The binder covers a mostly helical patch on a Dps family protein from an unclassified Olsenella. The patch takes in a helix near the target's N-terminus, a short helix further along the chain, and the loops on either side of that short helix.

Target sequence: MATTKNIDALNQLLADLTVDYHKLQNAHWYITGKDFFQVHATLEELYDGVLPHIDEVAELILQEGGRPVASLKETLALSKVEERPSEPLSSEEAFSIVKADFELLQSDAATVKSLADESGRTVVSAAMDDILAELSKNLWMLRQQAQEI

The starting design is a 92-residue minibinder: QKLNGNEEILRKGDLELIVLKLSESQFAIEVRDKKDEKKGKEIFEKLKPKVEKLIKEIVKDEDYEVLYKENSATVTGASEEEVLEIAEKLLQ

Modelled complex:
Amino acid sequence: MATTKNIDALNQLLADLTVDYHKLQNAHWYITGKDFFQVHATLEELYDGVLPHIDEVAELILQEGGRPVASLKETLALSKVEERPSEPLSSEEAFSIVKADFELLQSDAATVKSLADESGRTVVSAAMDDILAELSKNLWMLRQQAQEI
Amino acid sequence: QKLNGNEEILRKGDLELIVLKLSESQFAIEVRDKKDEKKGKEIFEKLKPKVEKLIKEIVKDEDYEVLYKENSATVTGASEEEVLEIAEKLLQ
């Protein structure tokens, strides 16, 4: 019972990380504008940061006795991250969508952590602390870039 | 009655319902038209009220969640039997 909810929450995070990783590549490839060189590099740094979490979460699911979603078909059926078309985008649009997607990932990881804490799954909970810390720092930086009050 | 593996296609005429098992409690139902892939979105939009009704009637777990996409619904908190019953009734 608790194991099923824990696995489902981990798979939600896995699917969203996977789609967001590629969506960051989409933005990296299609970014345009006066800030191109800086934003192009920043987007690459961001997806490089997401990539290790994909493997970590998939292997946590396996360690917990679950089945990680591992095809693009299954991943897209589950993910709440909205894909982008293969089209140019501005820096402002890129940072806005990245921020929204990272807020979704933050919510996913927080749900996993809450369920892990309730069920004594300390390894899973600790892994979420690392992901949440990275997201917290990235979201703070994205808020500064967006010049929101 | 029961999925053979993680995917099953149920058919009536040109209408296909693809049932995907994502976990023991998460399943997707995708709608497509055998001859015209673009019609899946239109067909699903017309079916969506019936999908919502059947999920509410058939899924016993009151904490179920549904993620709707253009041509599909992914249900969390349902059993395999419940999702197959929903798919069969959508074809009726």
């Amino acid at each position: 019972m608790a194991t099923t909810k824990n696995i489902d929450a981990l798979n939600q995070l896995l699917a969203d990380l996977t789609v967001d990783y590629h969506k960051l590549q989409n933005a990296h490839w299609y970014i345009t504008g006066k800030d191109f060189f800086q934003v192009h590099a920043t987007l690459e740094e961001l997806y490089d940061g997401v990539l290790p979490h994909i493997d970590e979460v998939a292997e946590l699911i396996l360690q917990e006795g679950g089945r990680p979603v591992a095809s693009l078909k299954e991943t897209l059926a589950l993910s709440k991250v909205e894909e982008r078309p293969s089209e140019p985008l501005s820096s402002e649009e890129a940072f806005s969508i990245v921020k929204a997607d990272f807020e979704l990932l933050q919510s996913d990881a927080a749900t996993v952590k809450s369920l892990a804490d309730e069920s004594g799954r300390t390894v899973v909970s600790a892994a979420m602390d690392d992901i949440l810390a990275e997201l917290s720092k990235n979201l703070w930086m994205l808020r500064q870039q967006a010049q929101e009050i | 009655q029961k999925l053979n593996g993680n995917e099953e296609i149920l058919r009536k005429g040109d209408l296909e319902l693809i049932v995907l098992k994502l976990s023991e409690s998460q399943f997707a139902i995708e709608v497509r038209d055998k001859k015209d892939e673009k019609k899946g979105k239109e067909i699903f939009e017309k079916l969506k009220p019936k999908v919502e009704k059947l999920i509410k009637e058939i899924v016993k777990d009151e904490d179920y969640e549904v993620l709707y996409k253009e041509n599909s619904a992914t249900v969390t908190g349902a059993s395999e039997e419940e999702v197959l019953e929903i798919a069969e009734k959508l074809l009726q």

Nothing here is measured: the structures are predicted, and every effect on binding is a computational judgment of the modelled interface.

The binder presents a sheet and a loop. The loop, between its second and third strands, reaches the target's Asp8 and Arg67, while the strands lie against the target from Lys73 to Lys80. Each step alters the parent sequence, meaning the best binder so far, and is compared with it.

## Step 1: Gln26

Changing glutamine 26 to glutamate is computed to be strongly unfavorable. This third-strand glutamine rests against the target's Asp8, and the variant cannot be placed reliably. Glutamate keeps the shape but adds a negative charge, so repulsion from Asp8 is a plausible cause.

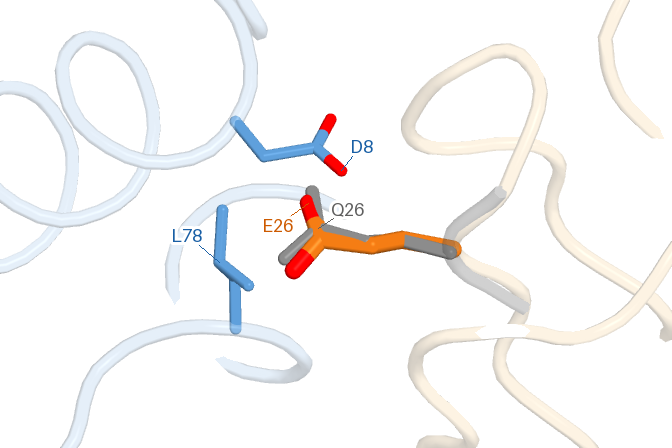
Glutamine 26 (gray) to glutamate (orange), with the target's Asp8 and Leu78 in blue. Dashes in these pictures mark polar contacts in a single prediction; the text counts only contacts that most of the models share.

## Step 2: Leu20 and Leu67

With leucine 20 to arginine and leucine 67 to phenylalanine, the design ranks far worse. The leucines, on the second and fourth strands, lie against the target's Lys73 and Lys80 respectively, whose long aliphatic stems can suit nonpolar partners. No dependable complex emerges, and neither substitution can be singled out.

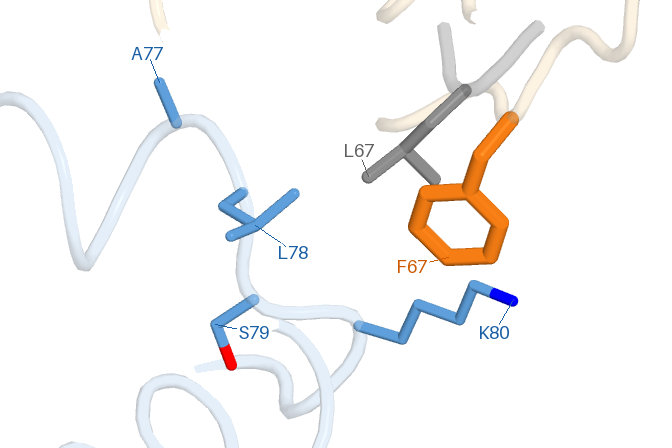
Leucine 67 to phenylalanine, beside target residues Ala77 through Lys80.

## Step 3: Glu7 and Leu67

A variant combining glutamate 7 to methionine with leucine 67 to valine is predicted to bind much more weakly. Methionine cannot keep the first strand's salt bridge to target Lys73, and valine has less reach toward target Lys80. Either could matter, but the binding geometry is too uncertain to tell.

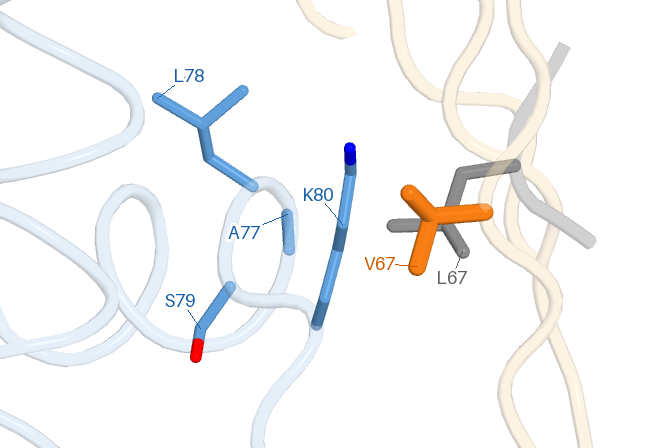
Leucine 67 to valine, near target residues Ala77 through Lys80.

## Step 4: Leu67

Leucine 67 to tyrosine ranks about the same, and the parent sequence stays. Tyrosine leans on target Lys80 as leucine does, and a salt bridge appears between binder Asp63 and target Lys5. Since a ring fits here, suspicion in step 2 shifts toward the arginine.

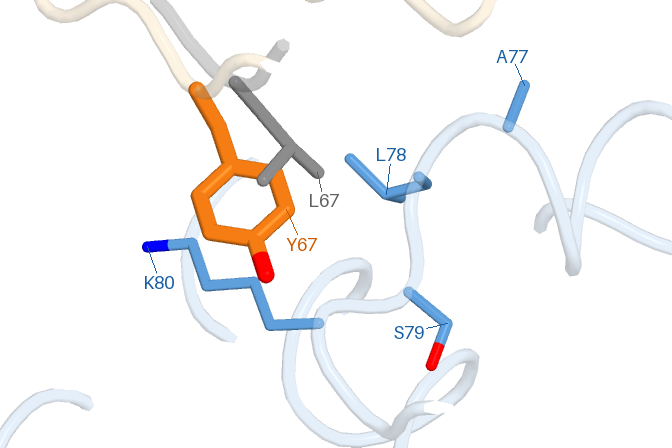
Leucine 67 to tyrosine, with target residues Ala77 through Lys80.

## Step 5: Asn6 and Thr74

Pairing asparagine 6 to tyrosine with threonine 74 to lysine is computed to be highly unfavorable. The loop asparagine only grazes target Arg67, whereas the fifth-strand threonine hydrogen-bonds to the backbone of target Ala77. A long, charged lysine may fit that site poorly, though the variant gives no trustworthy arrangement to inspect.

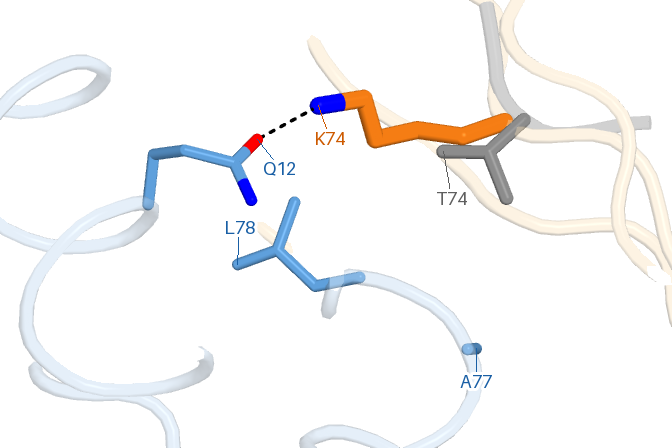
Threonine 74 to lysine, with the target's Gln12, Ala77 and Leu78.

## Step 6: Leu20 and Thr74

Leucine 20 to methionine together with threonine 74 to leucine ranks far worse. The binder's placement becomes uncertain. Methionine could in principle still lie against target Lys73, but leucine has no hydroxyl to offer the backbone of target Ala77, making it the likelier problem.

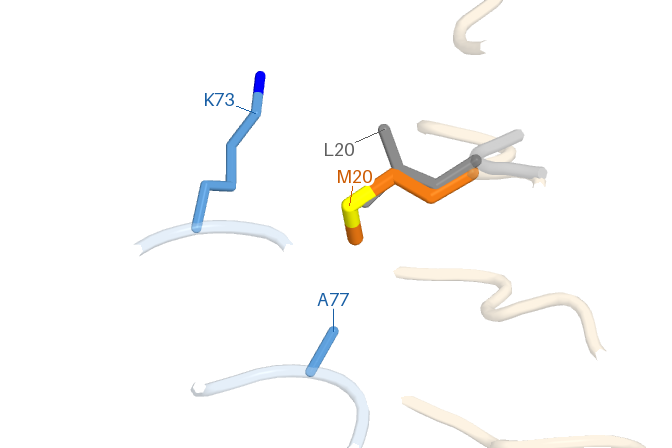
Leucine 20 to methionine, beside the target's Lys73 and Ala77.

## Step 7: Asn6 and Lys69

Much weaker binding is predicted for asparagine 6 to aspartate with lysine 69 to tyrosine. The asparagine's contact with target Arg67 is marginal, but the fourth-strand lysine hydrogen-bonds to the backbone of target Leu76 and Ser79. Carbonyls exposed at a helix end suit an ammonium group, and losing that match may be why no convincing complex forms.

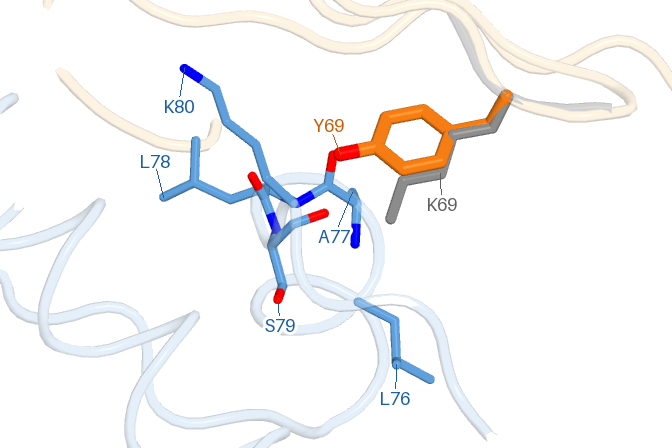
Lysine 69 to tyrosine, overlaid on the parent's pose beside target residues Leu76 through Lys80.

## Step 8: Glu7 and Lys69

Glutamate 7 to isoleucine plus lysine 69 to tryptophan is computed to be very unfavorable. The pair removes both the charge that meets target Lys73 and the amine that meets the target's Leu76 and Ser79. The variant has no well-defined docking position, and the two effects cannot be separated.

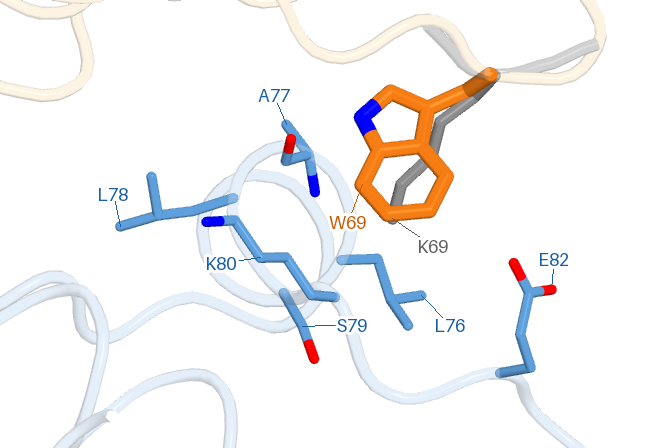
Lysine 69 to tryptophan, superimposed on the parent's pose near the target's Leu76, Ser79 and Glu82.

## Step 9: Thr74

On its own, threonine 74 to isoleucine ranks far worse. Isoleucine keeps the branched shape but trades the hydroxyl for nonpolar bulk, and the binder is no longer placed with confidence. This suggests that a small hydrogen-bond donor is needed beside the backbone of target Ala77, consistent with steps 5 and 6.

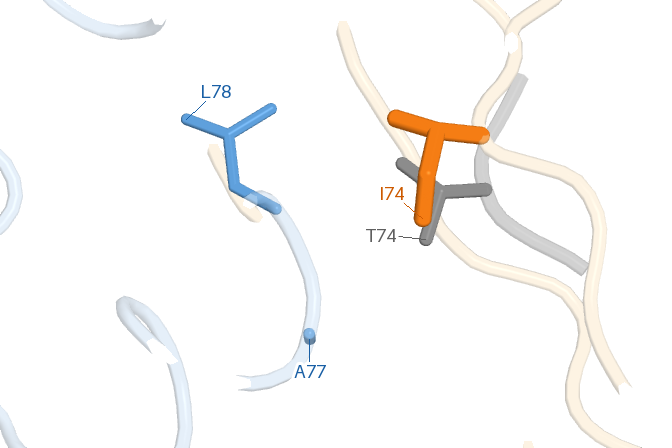
Threonine 74 to isoleucine, next to the target's Ala77 and Leu78.

## Step 10: Leu22

Leucine 22 to isoleucine is computed to be roughly neutral and is not kept. This loop residue still touches the target's Glu74 and Leu78 but leaves Ala77, and both it and binder Lys21 lose backbone hydrogen bonds to target Arg67. Gains elsewhere may compensate: the binder's Gln26, Thr74 and Asp63 add contacts with the target's Leu78, Ala77 and Lys5, respectively.

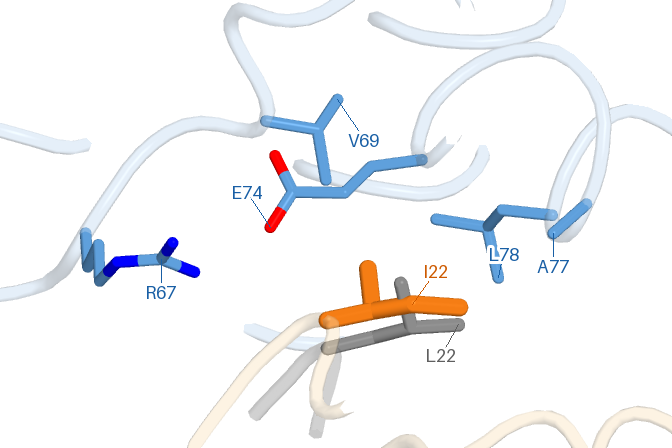
Leucine 22 to isoleucine, among the target's Arg67, Val69, Glu74, Ala77 and Leu78.

## Step 11: Ser23

With serine 23 to glycine, the design is predicted to bind much more tightly and becomes the parent sequence. Serine's hydrogen bond to target Asp8 goes, and glycine only brushes the surface. Its loop neighbors gain, however: binder Glu24 settles against target Thr4 and Ile7, and the backbone of binder Leu22 switches its hydrogen bond from target Arg67 to Asn11.

Glycine allows backbone angles that other residues resist, which probably lets the loop seat better. The salt bridge from binder Glu7 to target Lys73 also disappears, so it seems dispensable here.

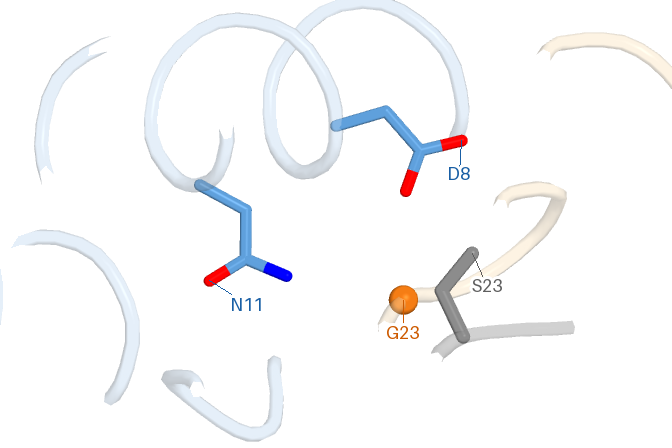
Serine 23 to glycine, with the target's Asp8 and Asn11.

## Step 12: Gln26 and Thr74

Glutamine 26 to glycine with threonine 74 to isoleucine ranks far worse than the new parent sequence. The glutamine now hydrogen-bonds to target Asn11 and the Asp8 backbone, and rests against Asp8 and Leu78. Both this side chain and the hydroxyl facing target Ala77 are removed, leaving no credible bound arrangement.

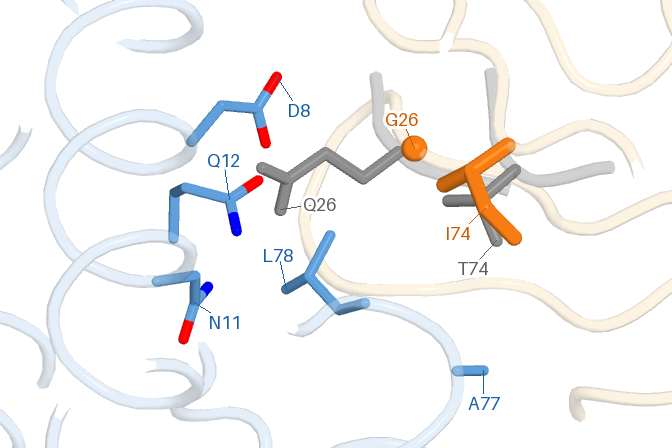
Glutamine 26 to glycine and threonine 74 to isoleucine, with the target's Asp8, Asn11, Ala77 and Leu78.

## Step 13: Asp63

Aspartate 63 to valine is computed to be strongly unfavorable. The loop aspartate forms a salt bridge with target Lys5, while valine finds no lasting partner. The binder's Leu22 and Gln26 also lose their bonds to target Asn11, and its Glu24 leaves target Ile7, so the charge pair may help hold the binder against the N-terminal helix.

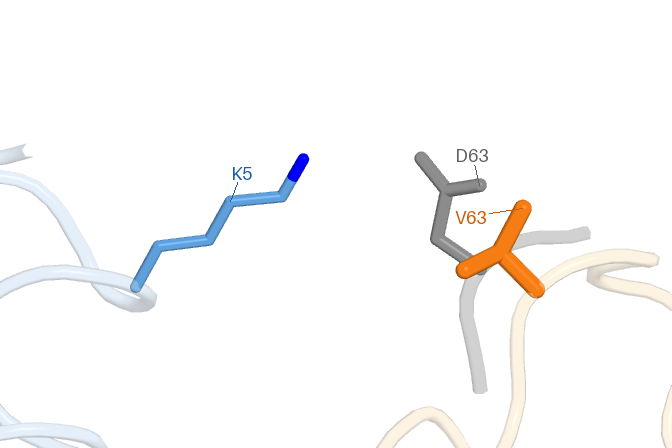
Aspartate 63 to valine, with the target's Lys5.

## Step 14: Lys21 and Ala28

The design carrying lysine 21 to tyrosine and alanine 28 to phenylalanine is predicted to bind far more weakly. On the second strand, tyrosine loses the backbone hydrogen bond to target Arg67. On the third, phenylalanine presses on target Ala77, which alanine scarcely reaches.

The binder's Asn6 and Glu7 gain polar contacts with target Glu74 and Lys73, but its Leu22 and Glu24 give up those with target Asn11, Thr4 and Ile7. Extra contact with the short helix apparently does not repay losses on the N-terminal one.

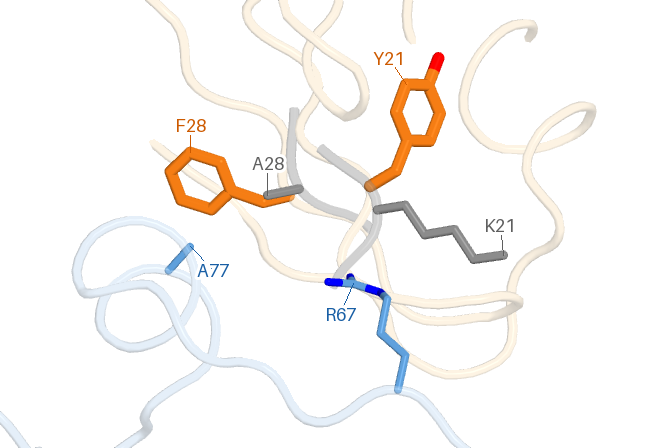
Lysine 21 to tyrosine and alanine 28 to phenylalanine, with the target's Arg67 and Ala77.

## Step 15: Lys69

Lysine 69 to arginine ranks far worse. Arginine keeps the hydrogen bond to the backbone of target Ser79 but loses the one to Leu76. Contacts from binder Glu24 to target Ile7 and binder Gln26 to target Asn11 also vanish. With charge preserved, the result suggests that lysine's compact tip matters.

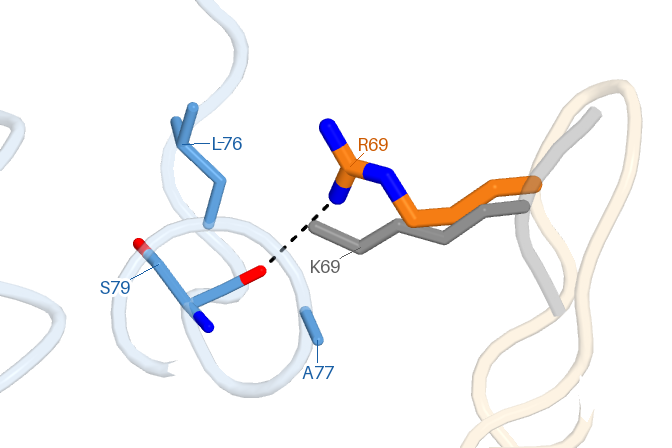
Lysine 69 to arginine, beside the target's Leu76, Ala77 and Ser79.

## Step 16: Gln26 and Lys89

Combining glutamine 26 to glycine with lysine 89 to glutamate is computed to be highly unfavorable. Glycine retains only a glancing contact with target Asp8, and binder Leu22 loses its bond to target Asn11. Position 89, in the binder's second helix, makes no persistent target contact in either form, so the missing glutamine is the likelier cause.

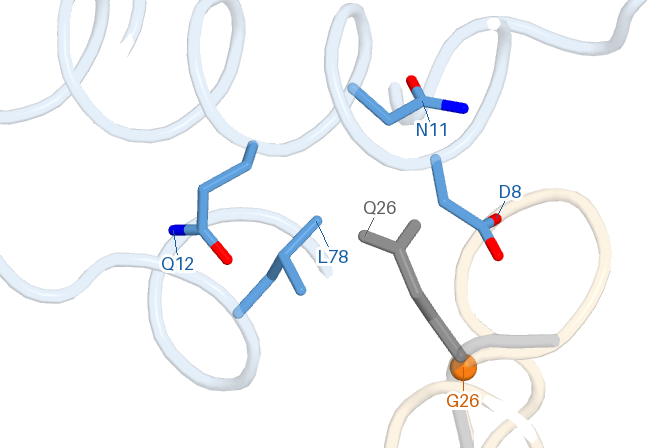
Glutamine 26 to glycine, with the target's Asp8, Asn11, Gln12 and Leu78.

## Step 17: Leu20 and Ser72

With leucine 20 to phenylalanine and serine 72 to isoleucine, the design is predicted to bind more tightly, and both substitutions enter the parent sequence. The leucine by now only skims target Lys73, whereas phenylalanine covers Lys73, Glu74 and Ala77. On the fifth strand, isoleucine reaches target Ala77 where serine has no steady partner, and binder Leu22 adds contact with target Val69. Fuller nonpolar packing probably explains the gain, though neither substitution is tested alone.

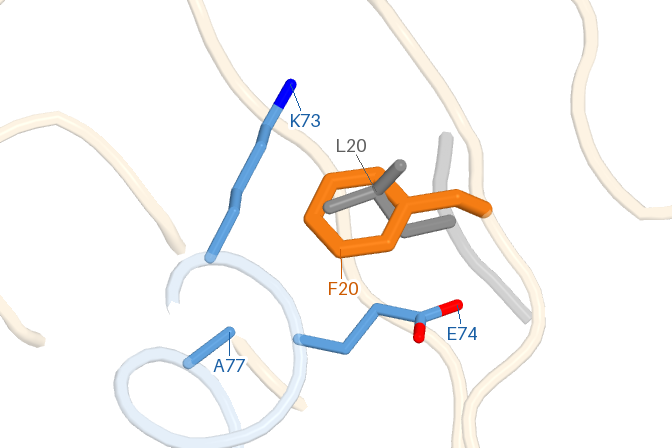
Leucine 20 to phenylalanine, with the target's Lys73, Glu74 and Ala77.

## Step 18: Glu24

Glutamate 24 to lysine ranks far worse. The loop glutamate lies against target Thr4 and Ile7 and makes a backbone hydrogen bond to Asp8, while lysine hardly meets Thr4 and Asp8. The binder's Leu22 and Gln26 both lose their bonds to target Asn11. The start of a helix generally favors negative charge, so the reversal may unseat the loop.

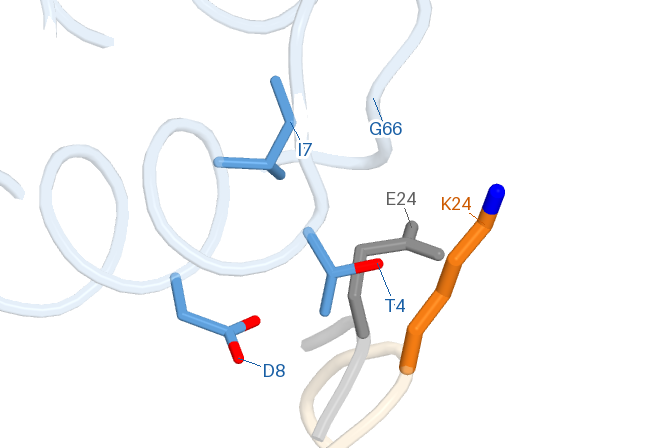
Glutamate 24 to lysine, among the target's Thr4, Ile7, Asp8 and Gly66.

## The resulting design

The best design comes from step 17 and carries serine 23 to glycine, leucine 20 to phenylalanine and serine 72 to isoleucine. It ranks far better than the start, and its interface is predicted with confidence.

Final sequence: QKLNGNEEILRKGDLELIVFKLGESQFAIEVRDKKDEKKGKEIFEKLKPKVEKLIKEIVKDEDYEVLYKENIATVTGASEEEVLEIAEKLLQ

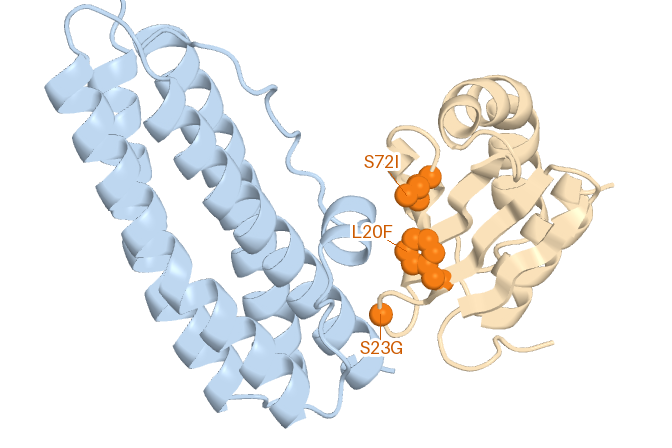
The final complex, with the target pale blue, the binder pale orange and the side chains that differ from the start as orange spheres.

Against the target's N-terminal helix, the predictions favor a closely seated binder loop: an aliphatic residue at 22, glycine at 23 and glutamate at 24, followed by a neutral amide at 26 to hydrogen-bond with target Asp8 and Asn11. Aspartate is preferred to valine at binder position 63, although its salt bridge is not among the final contacts.

Along the short helix, they favor the binder's Lys69 and Thr74 as donors to the target backbone, with aromatic Phe20 and branched Ile72 together covering target Ala77. The binder's Glu30 and Glu65 add salt bridges to target Lys73 and Lys80, and its position 67 accepts leucine or tyrosine.

The predictions argue against an acid or glycine at binder position 26, lysine at 24, larger side chains without a hydroxyl at 74, and even arginine at 69. They also disfavor gaining contacts elsewhere at the cost of the loop's hold on target Ile7 and Asn11.